Redesigning a nanobody against a Toprim domain-containing protein

The target was a Toprim domain-containing protein from Candidatus Woesearchaeota.

Target sequence: MSKELEELEDWVSKLRDSEKLIIVEGKKDKIALEKLGIRNIRTLKNPLYKEVEEIAALCKEVVILTDLDKEGKQLYGKIKKDLAKNGVKVDNRFREFLFKNTKLRQIEGICTYLNKI

Starting nanobody, numbered sequentially along the chain: QVQLQESGGGLVQAGGSLRLSCAASGNSFIMGLMGWYRQAPGKERELVASITSGGTTLYADSVKGRFTISRDNAKNTVYLQMNSLKPEDTAVYYCAASRFGPPPGYWGDRLVYFYWGQGTQVTVSS

Modelled complex:
């Protein structure tokens, strides 16, 4: 039975309905989320300090969906810290759900993951 | 658990018509996107037509003007009216659905459809 499928689909619906700005590492991550009907997705651009300043000019709260591997965790921590310095709150519930309830570690793989569970 | 069940396939002479139906059951939500794929022997599964819950459609070029997709949201059912059938339309036709409604540019990507039927054979004889 696919209780995980139901929970992850509900997660997708909640993320989409939140209408919060969603930060991902790259274009493939953005495309994967767009295939789920999620909008308002921004890819990170270098240099990060400028990207953080641009985000802070747009909104006061974001969701960060960098990959859940070691490198993605390090990037998450840096961006969260820099955004906080610029007055931007991070809603961590969506990222934490993926850690706790799925084996997904690369955001770009979410559609393939959903098709397998 | 969500299930998709196709019906209406069969054998028909070239120039004839068939109407396929696909009923979704086990879901509490309206499917954001429903559609039909087909697969001929030795070929890749290809999109035939898709339709959103709001009624926006997309058709493969090979079926435009001959096939019409429609849906009944109250019955959670999608239909494919296939007219002017050709031997080249011979394939297994699969119902496919997504809970979500991705932009039209993604409707040809099988990975946006998370629910699939078992398929129904359509055979068009010359």
């Amino acid at each position: 039975m696919s209780k995980e499928l139901e929970e992850l689909e509900d997660w997708v619906s909640k993320l989409r309905d939140s209408e919060k700005l969603i930060i991902v590492e790259g274009k493939k991550d953005k495309i994967a989320l767009e295939k789920l009907g999620i909008r308002n997705i921004r890819t990170l651009k270098n240099p990060l300090y400028k990207e953080v300043e641009e985000i802070a000019a747009l909104c006061k709260e974001v969701v960060i969906l960098t990959d859940l591997d070691k490198e993605g965790k390090q990037l998450y921590g840096k961006i969260k810290k820099d955004l906080a310095k610029n007055g931007v709150k991070v809603d961590n519930r969506f990222r934490e759900f993926l850690f706790k309830n799925t084996k997904l570690r690369q955001i770009e793989g979410i559609c393939t993951y959903l098709n397998k569970i | 658990q969500v299930q998709l069940q196709e019906s209406g396939g069969g054998l028909v002479q070239a120039g004839g018509s068939l109407r396929l139906s696909c009923a979704a059951s086990g879901n509490s939500f309206i499917m954001g996107l429903m559609g039909w794929y087909r697969q001929a022997p030795g070929k890749e599964r290809e999109l035939v037509a898709s339709i959103t819950s709001g009624g926006t459609t997309l058709y493969a070029d090979s079926v435009k003007g001959r096939f019409t997709i429609s849906r009944d949201n109250a019955k959670n059912t999608v239909y494919l009216q296939m007219n002017s059938l050709k031997p080249e339309d011979t394939a297994v036709y699969y119902c496919a659905a997504s809970r979500f409604g991705p932009p039209p540019g993604y409707w040809g990507d099988r990975l946006v459809y998370f629910y699939w039927g078992q398929g129904t054979q359509v055979t068009v004889s010359s």

All structures and effects on binding described here came from computational prediction, and none was measured in an experiment.

Candidate 1 made two changes to the binder, S28N in CDR1 and G105E in CDR3. In predicted binding, it improved on the starting design. Neither position held a steady contact with the target before or after, so the contacts did not explain the gain or show which change supplied it. Both were carried forward.

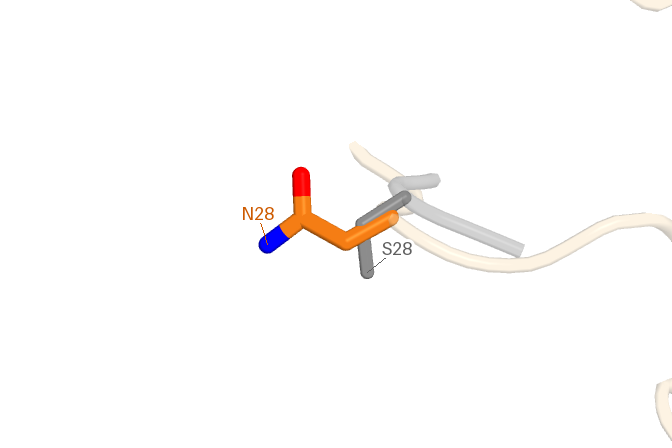
Close-up of S28N, with the old side chain gray and the new one orange; target residues, blue in close-ups, are too distant to appear here. Each close-up shows one of several predicted models, with close polar atoms joined by dashes; the text counts only contacts that most of the models share.

Candidate 2 combined F100Y, L111Y and Y115R in CDR3. These changes were predicted to hurt binding severely relative to the best design so far. Binder F100 had rested against target E9, V12 and L36. Binder L111 had lain against target N115 and made a backbone hydrogen bond to it, while binder Y115 had touched and hydrogen-bonded to target E9. The variant could not be placed reliably on the target, leaving its contacts unknown. An added hydroxyl may have been unwelcome beside nonpolar V12 and L36, but any of the changes could have been responsible. None was kept.

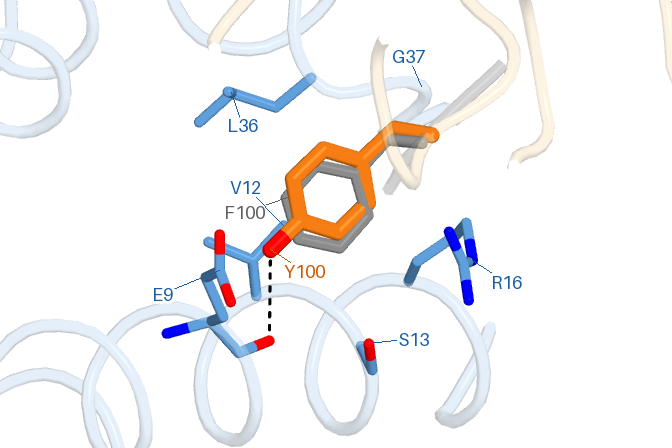
F100Y, shown with target E9, V12, S13, R16, L36 and G37.

Candidate 3 paired F114S with Y115H in CDR3. Introduced into the best design so far, they produced a large loss in modelled binding. Binder F114 had nestled against target L36, C111, L114 and N115, whereas serine only grazed target E9 and N115. Binder H115 lay against target M1, giving up the tyrosine's packing and hydrogen bond with E9. Uncovering a largely hydrophobic patch and losing that bond could both have contributed. The pair was dropped.

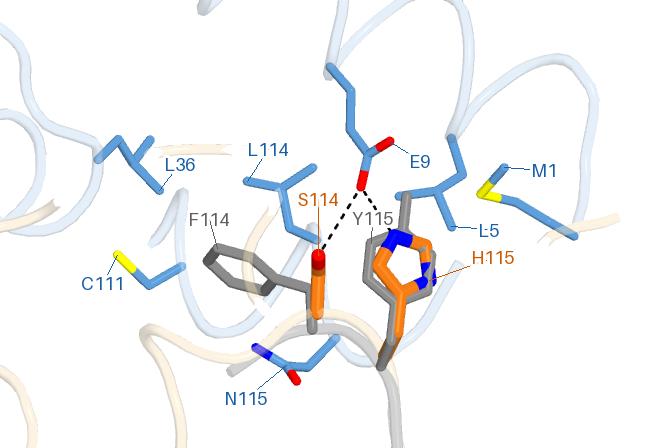
F114S and Y115H, shown with target M1, L5, E9, L36, C111, L114 and N115.

Candidate 4 carried G101K, Y113R and F114M, all in CDR3. There was reason to expect much weaker binding. Binder G101 had only brushed target G37, but the lysine pressed against target R16, bringing positive charges together. Binder R113 traded the tyrosine's faint contact with target N115 for a hydrogen bond to the backbone of target L114, and binder M114 held no steady contact in place of the phenylalanine's packing.

Elsewhere, binder F100 gained packing against target L114, as did binder D109 against target K35. However, binder P102 lost its packing with target K35, binder L111 its packing with target N115, and binder Y106 its hydrogen bond to target E34. Charge repulsion and the vacated patch may together have unsettled the loop. The changes were discarded.

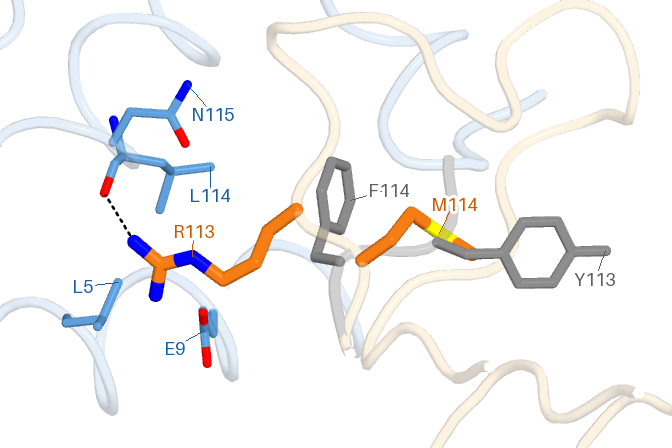
F114M and Y113R, with the old binder laid onto the new pose beside target L5, E9, L114 and N115.

Candidate 5 joined I30T and G32A in CDR1 with F114L in CDR3. Its computed binding was improved. Binder positions 30 and 32 had no steady target contact in either form. At position 114, leucine lay against target E9 and L114, where phenylalanine had met L36, C111, L114 and N115. An aromatic ring therefore seemed dispensable there, although the gain could not be assigned to leucine alone. All three changes entered the best design so far.

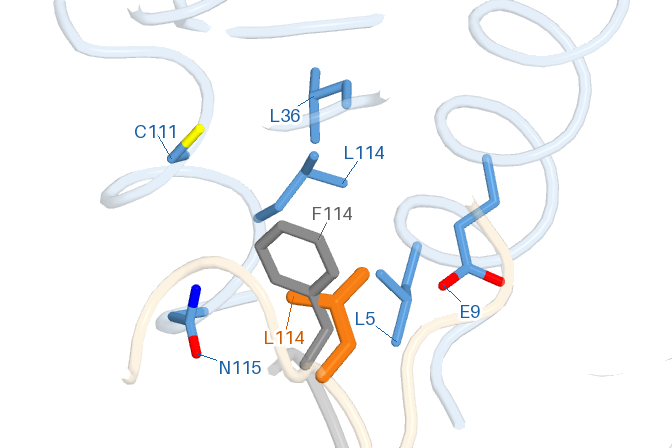
F114L, shown with target L5, E9, L36, C111, L114 and N115.

Candidate 6 was G101Q in CDR3. The change was predicted to help binding. Glycine had lightly touched target R16 and G37, and glutamine only skimmed G37, so no new contact accounted for the result. Replacing a flexible glycine may have steadied the loop, though any such benefit could depend on the side chain. G101Q was carried forward.

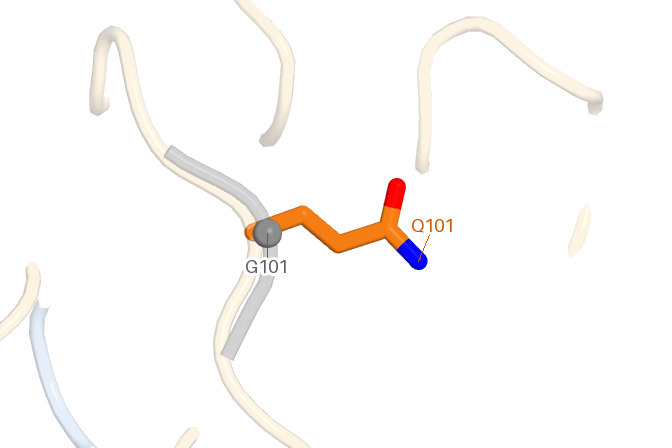
G101Q, with no target residue near enough to be drawn.

Candidate 7 was Y106E in CDR3. Placed in the best design so far, it caused a steep loss in predicted binding. The tyrosine had lain across target I31, E34 and K35 and hydrogen-bonded to E34, whereas the variant had no dependable bound arrangement. Glutamate lacks the broad ring and would bring a negative charge near E34, either of which could explain the loss. Y106 was retained.

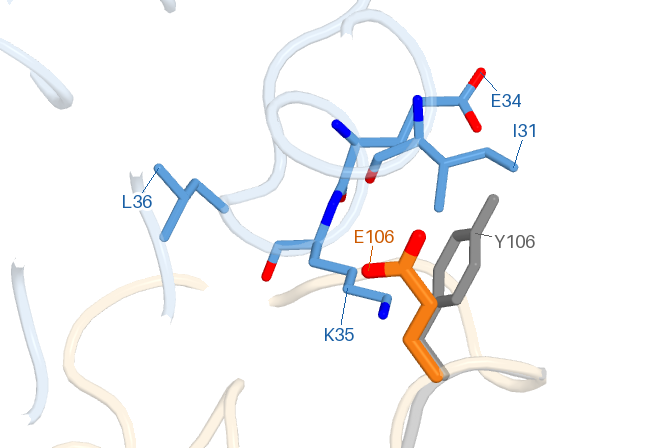
Y106E, with the variant laid onto the earlier design's pose beside target I31, E34, K35 and L36.

Candidate 8 combined F29S in CDR1 with F100L and Y106K in CDR3. These were expected to make binding far weaker. Binder F29 had only grazed target E9, but binder F100 had covered target E9, V12 and L36, and binder Y106 had covered target I31, E34 and K35. The variant's placement was too uncertain to read new contacts. Removing both CDR3 rings was a plausible cause, though the individual effects were not separated. The set was rejected.

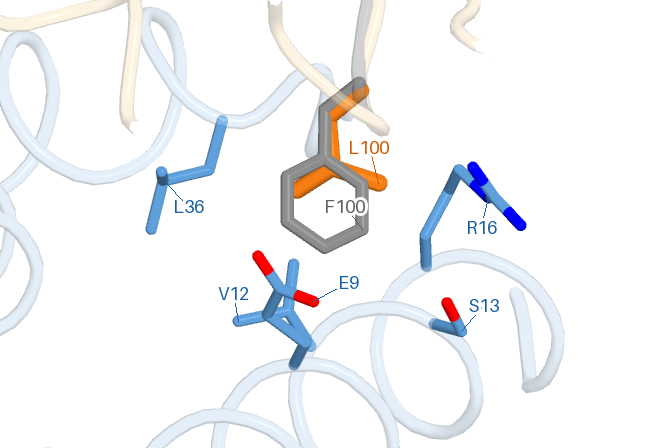
F100L, with the variant laid onto the earlier design's pose beside target E9, V12, S13, R16 and L36.

Candidate 9 was R99H in CDR3. In terms of modelled binding, the variant was impaired. Arginine had leaned on target E9 and formed salt bridges with E9 and D10. Histidine scarcely reached E9, and binder Y115 also lost its packing against that residue. This acidic stretch of helix appeared to suit a long, positive side chain better than a shorter, mostly neutral one. R99 stayed.

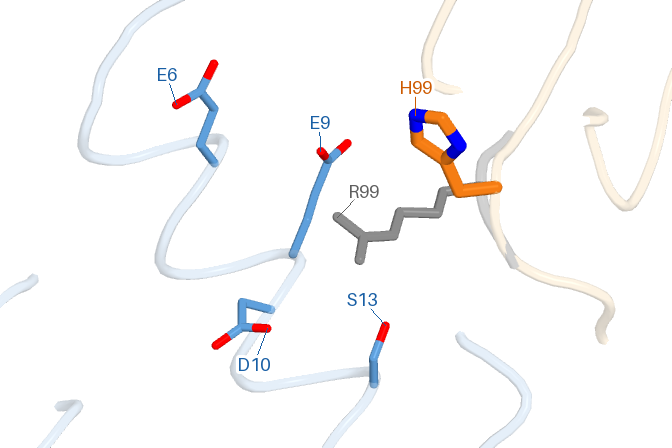
R99H, shown with target E6, E9, D10 and S13.

Candidate 10 paired F100M and L111Y in CDR3. The changes hurt predicted binding badly. Binder M100 still met target V12 and L36 but lacked the phenylalanine's contact with E9. Binder Y111 preserved the leucine's packing and backbone hydrogen bond with target N115. So modest a difference in contacts did not explain so large a loss, and neither change could be singled out. Both were dropped.

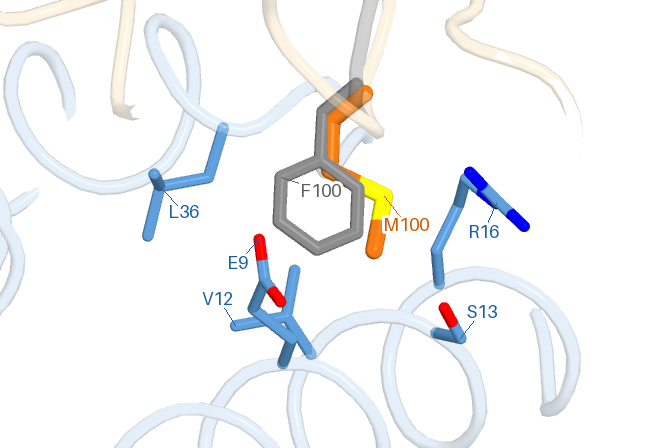
F100M, shown with target E9, V12, S13, R16 and L36.

Candidate 11 was L114R in the binder's CDR3. Added to the best design so far, it produced a loss in computed binding. In that design, the leucine rested against target E9. Arginine instead met target L5 and N115 and hydrogen-bonded to the backbone of target L114 and I117. Meanwhile, packing was lost between binder L111 and target N115, and between binder Y115 and target E9. The new hydrogen bonds apparently did not repay the disturbance to these neighbours, and leucine was kept.

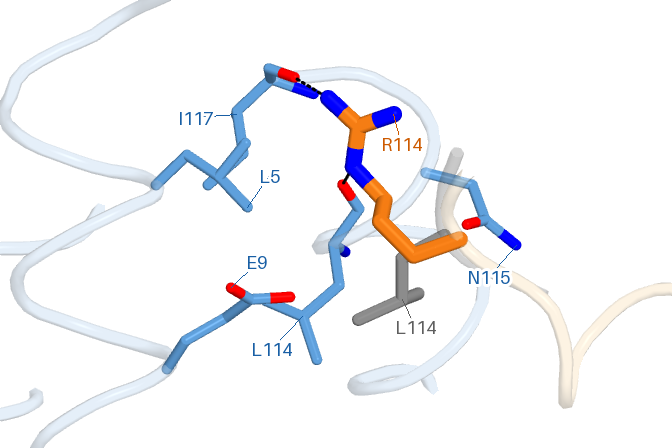
Binder L114R, shown with target L5, E9, L114, N115 and I117.

Candidate 12 was Q101Y in CDR3. The prediction gave reason to expect weaker binding. Tyrosine, like glutamine, made only a glancing contact with target G37, so the contacts offered no explanation. The result did suggest that simply having something other than glycine here was not enough. Q101 remained.

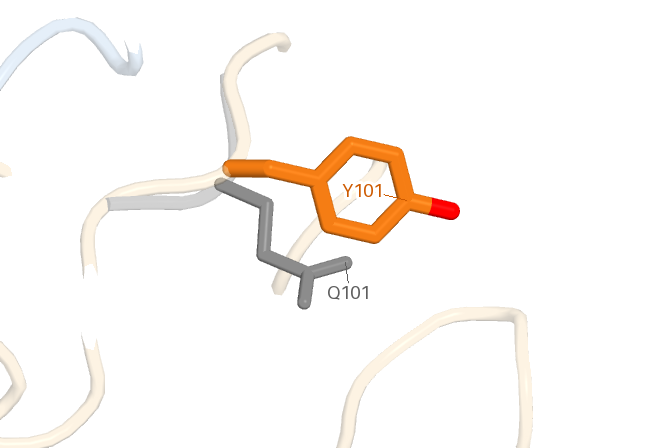
Q101Y, with no target residue close enough to appear.

Candidate 13 was L114Y in the binder's CDR3. Its predicted binding was essentially unchanged. Where leucine had met only target E9, tyrosine reached target L5, E9, L114 and N115 and hydrogen-bonded to E9. Binder L111, however, lost its packing against target N115, which may have offset the additions. The best design so far kept its leucine.

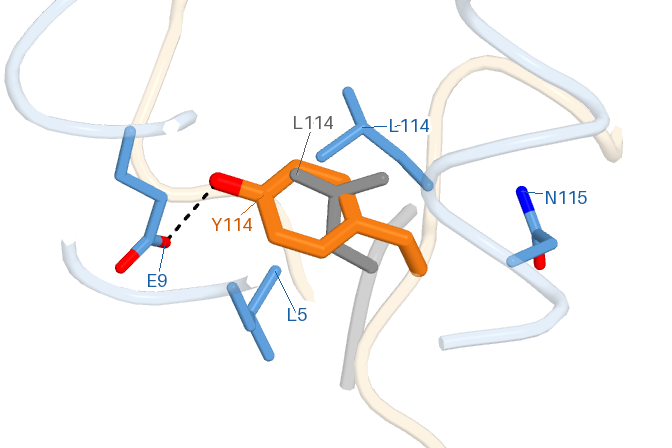
Binder L114Y, shown with target L5, E9, L114 and N115.

Candidate 14 brought together Y106W, Y113L and Y115K in CDR3. These changes were predicted to hurt binding greatly. Binder Y106 had lain on target I31, E34 and K35, and binder Y115 on target L5 and E9, with hydrogen bonds to E34 and E9 respectively. Binder Y113 had only brushed target N115. No trustworthy complex emerged for the variant. Losing both tyrosines that paired with glutamates was a possible cause, and the changes were not adopted.

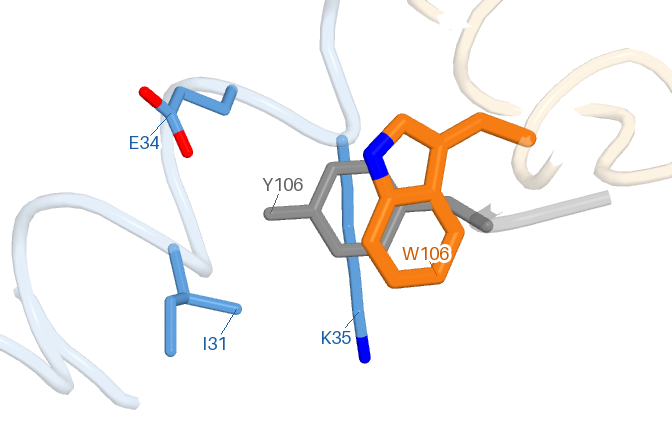
Y106W, shown with target I31, E34 and K35.

Candidate 15 combined F29W in CDR1 with Q101N and P102L in CDR3. Introduced into the best design so far, they produced a large drop in expected binding. Binder F29 and Q101 had made only marginal contact with target E9 and G37 respectively, while binder P102 had sat against target K35. The variant could not be positioned with confidence. Removing proline may have loosened the loop, but that effect was not isolated. The set was discarded.

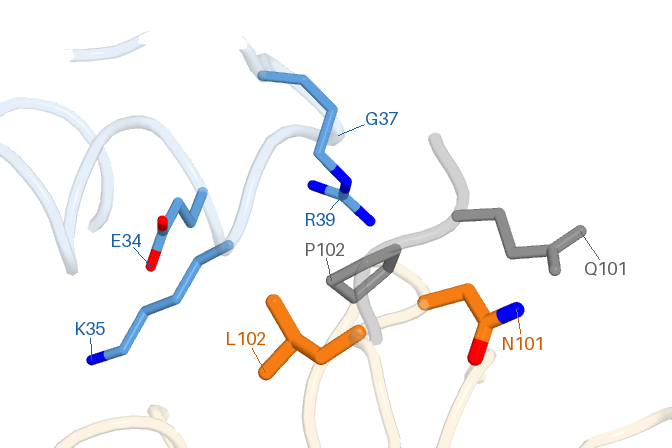
P102L and Q101N, shown with target E34, K35, G37 and R39.

The best design overall was candidate 6, which carried S28N, I30T, G32A, G101Q, G105E and F114L. It was predicted to bind far better than the starting nanobody, and its interface was modelled with confidence.

Final sequence: QVQLQESGGGLVQAGGSLRLSCAASGNNFTMALMGWYRQAPGKERELVASITSGGTTLYADSVKGRFTISRDNAKNTVYLQMNSLKPEDTAVYYCAASRFQPPPEYWGDRLVYLYWGQGTQVTVSS

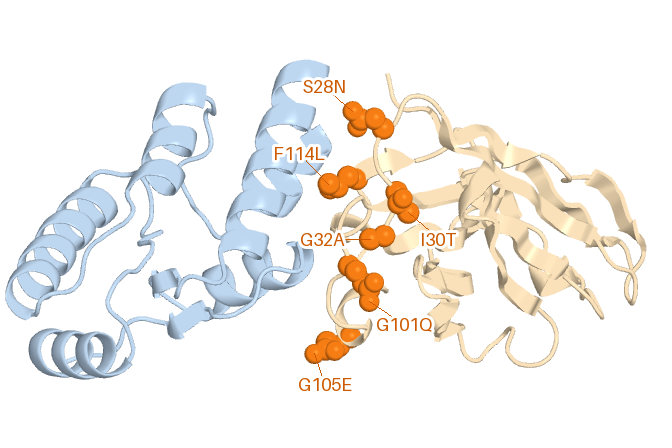
The whole final complex, with the target pale blue, the binder pale orange and the side chains that differ from the start as orange spheres.

Against this target, the predictions favored a binder whose CDR3 covered the helical surface with a mix of charged and nonpolar contacts. They favored a long positive side chain, binder R99, at target E9 and D10, and a tyrosine, binder Y106, across target I31, E34 and K35. Single changes supported both preferences. Binder F100 against target E9, V12 and L36, and binder Y115 against target L5 and E9, also appeared worth preserving, although they were only replaced alongside other changes. Nonpolar binder P102 and V112 flanked target K35, acidic binder D109 formed a salt bridge with it, and binder L111 held target N115, but none of these was varied alone.

At binder position 114, leucine and tyrosine fared about equally and arginine worse, while serine and methionine appeared only in combinations that fared poorly. At binder position 101, glutamine was preferred to glycine or tyrosine despite hardly meeting the target. The predictions argued against removing the rings at binder positions 100, 106 and 115, and more tentatively against placing like charges beside target E34 or R16. They also gave no reward for extra contacts at position 114 that came at the cost of a neighbour's packing.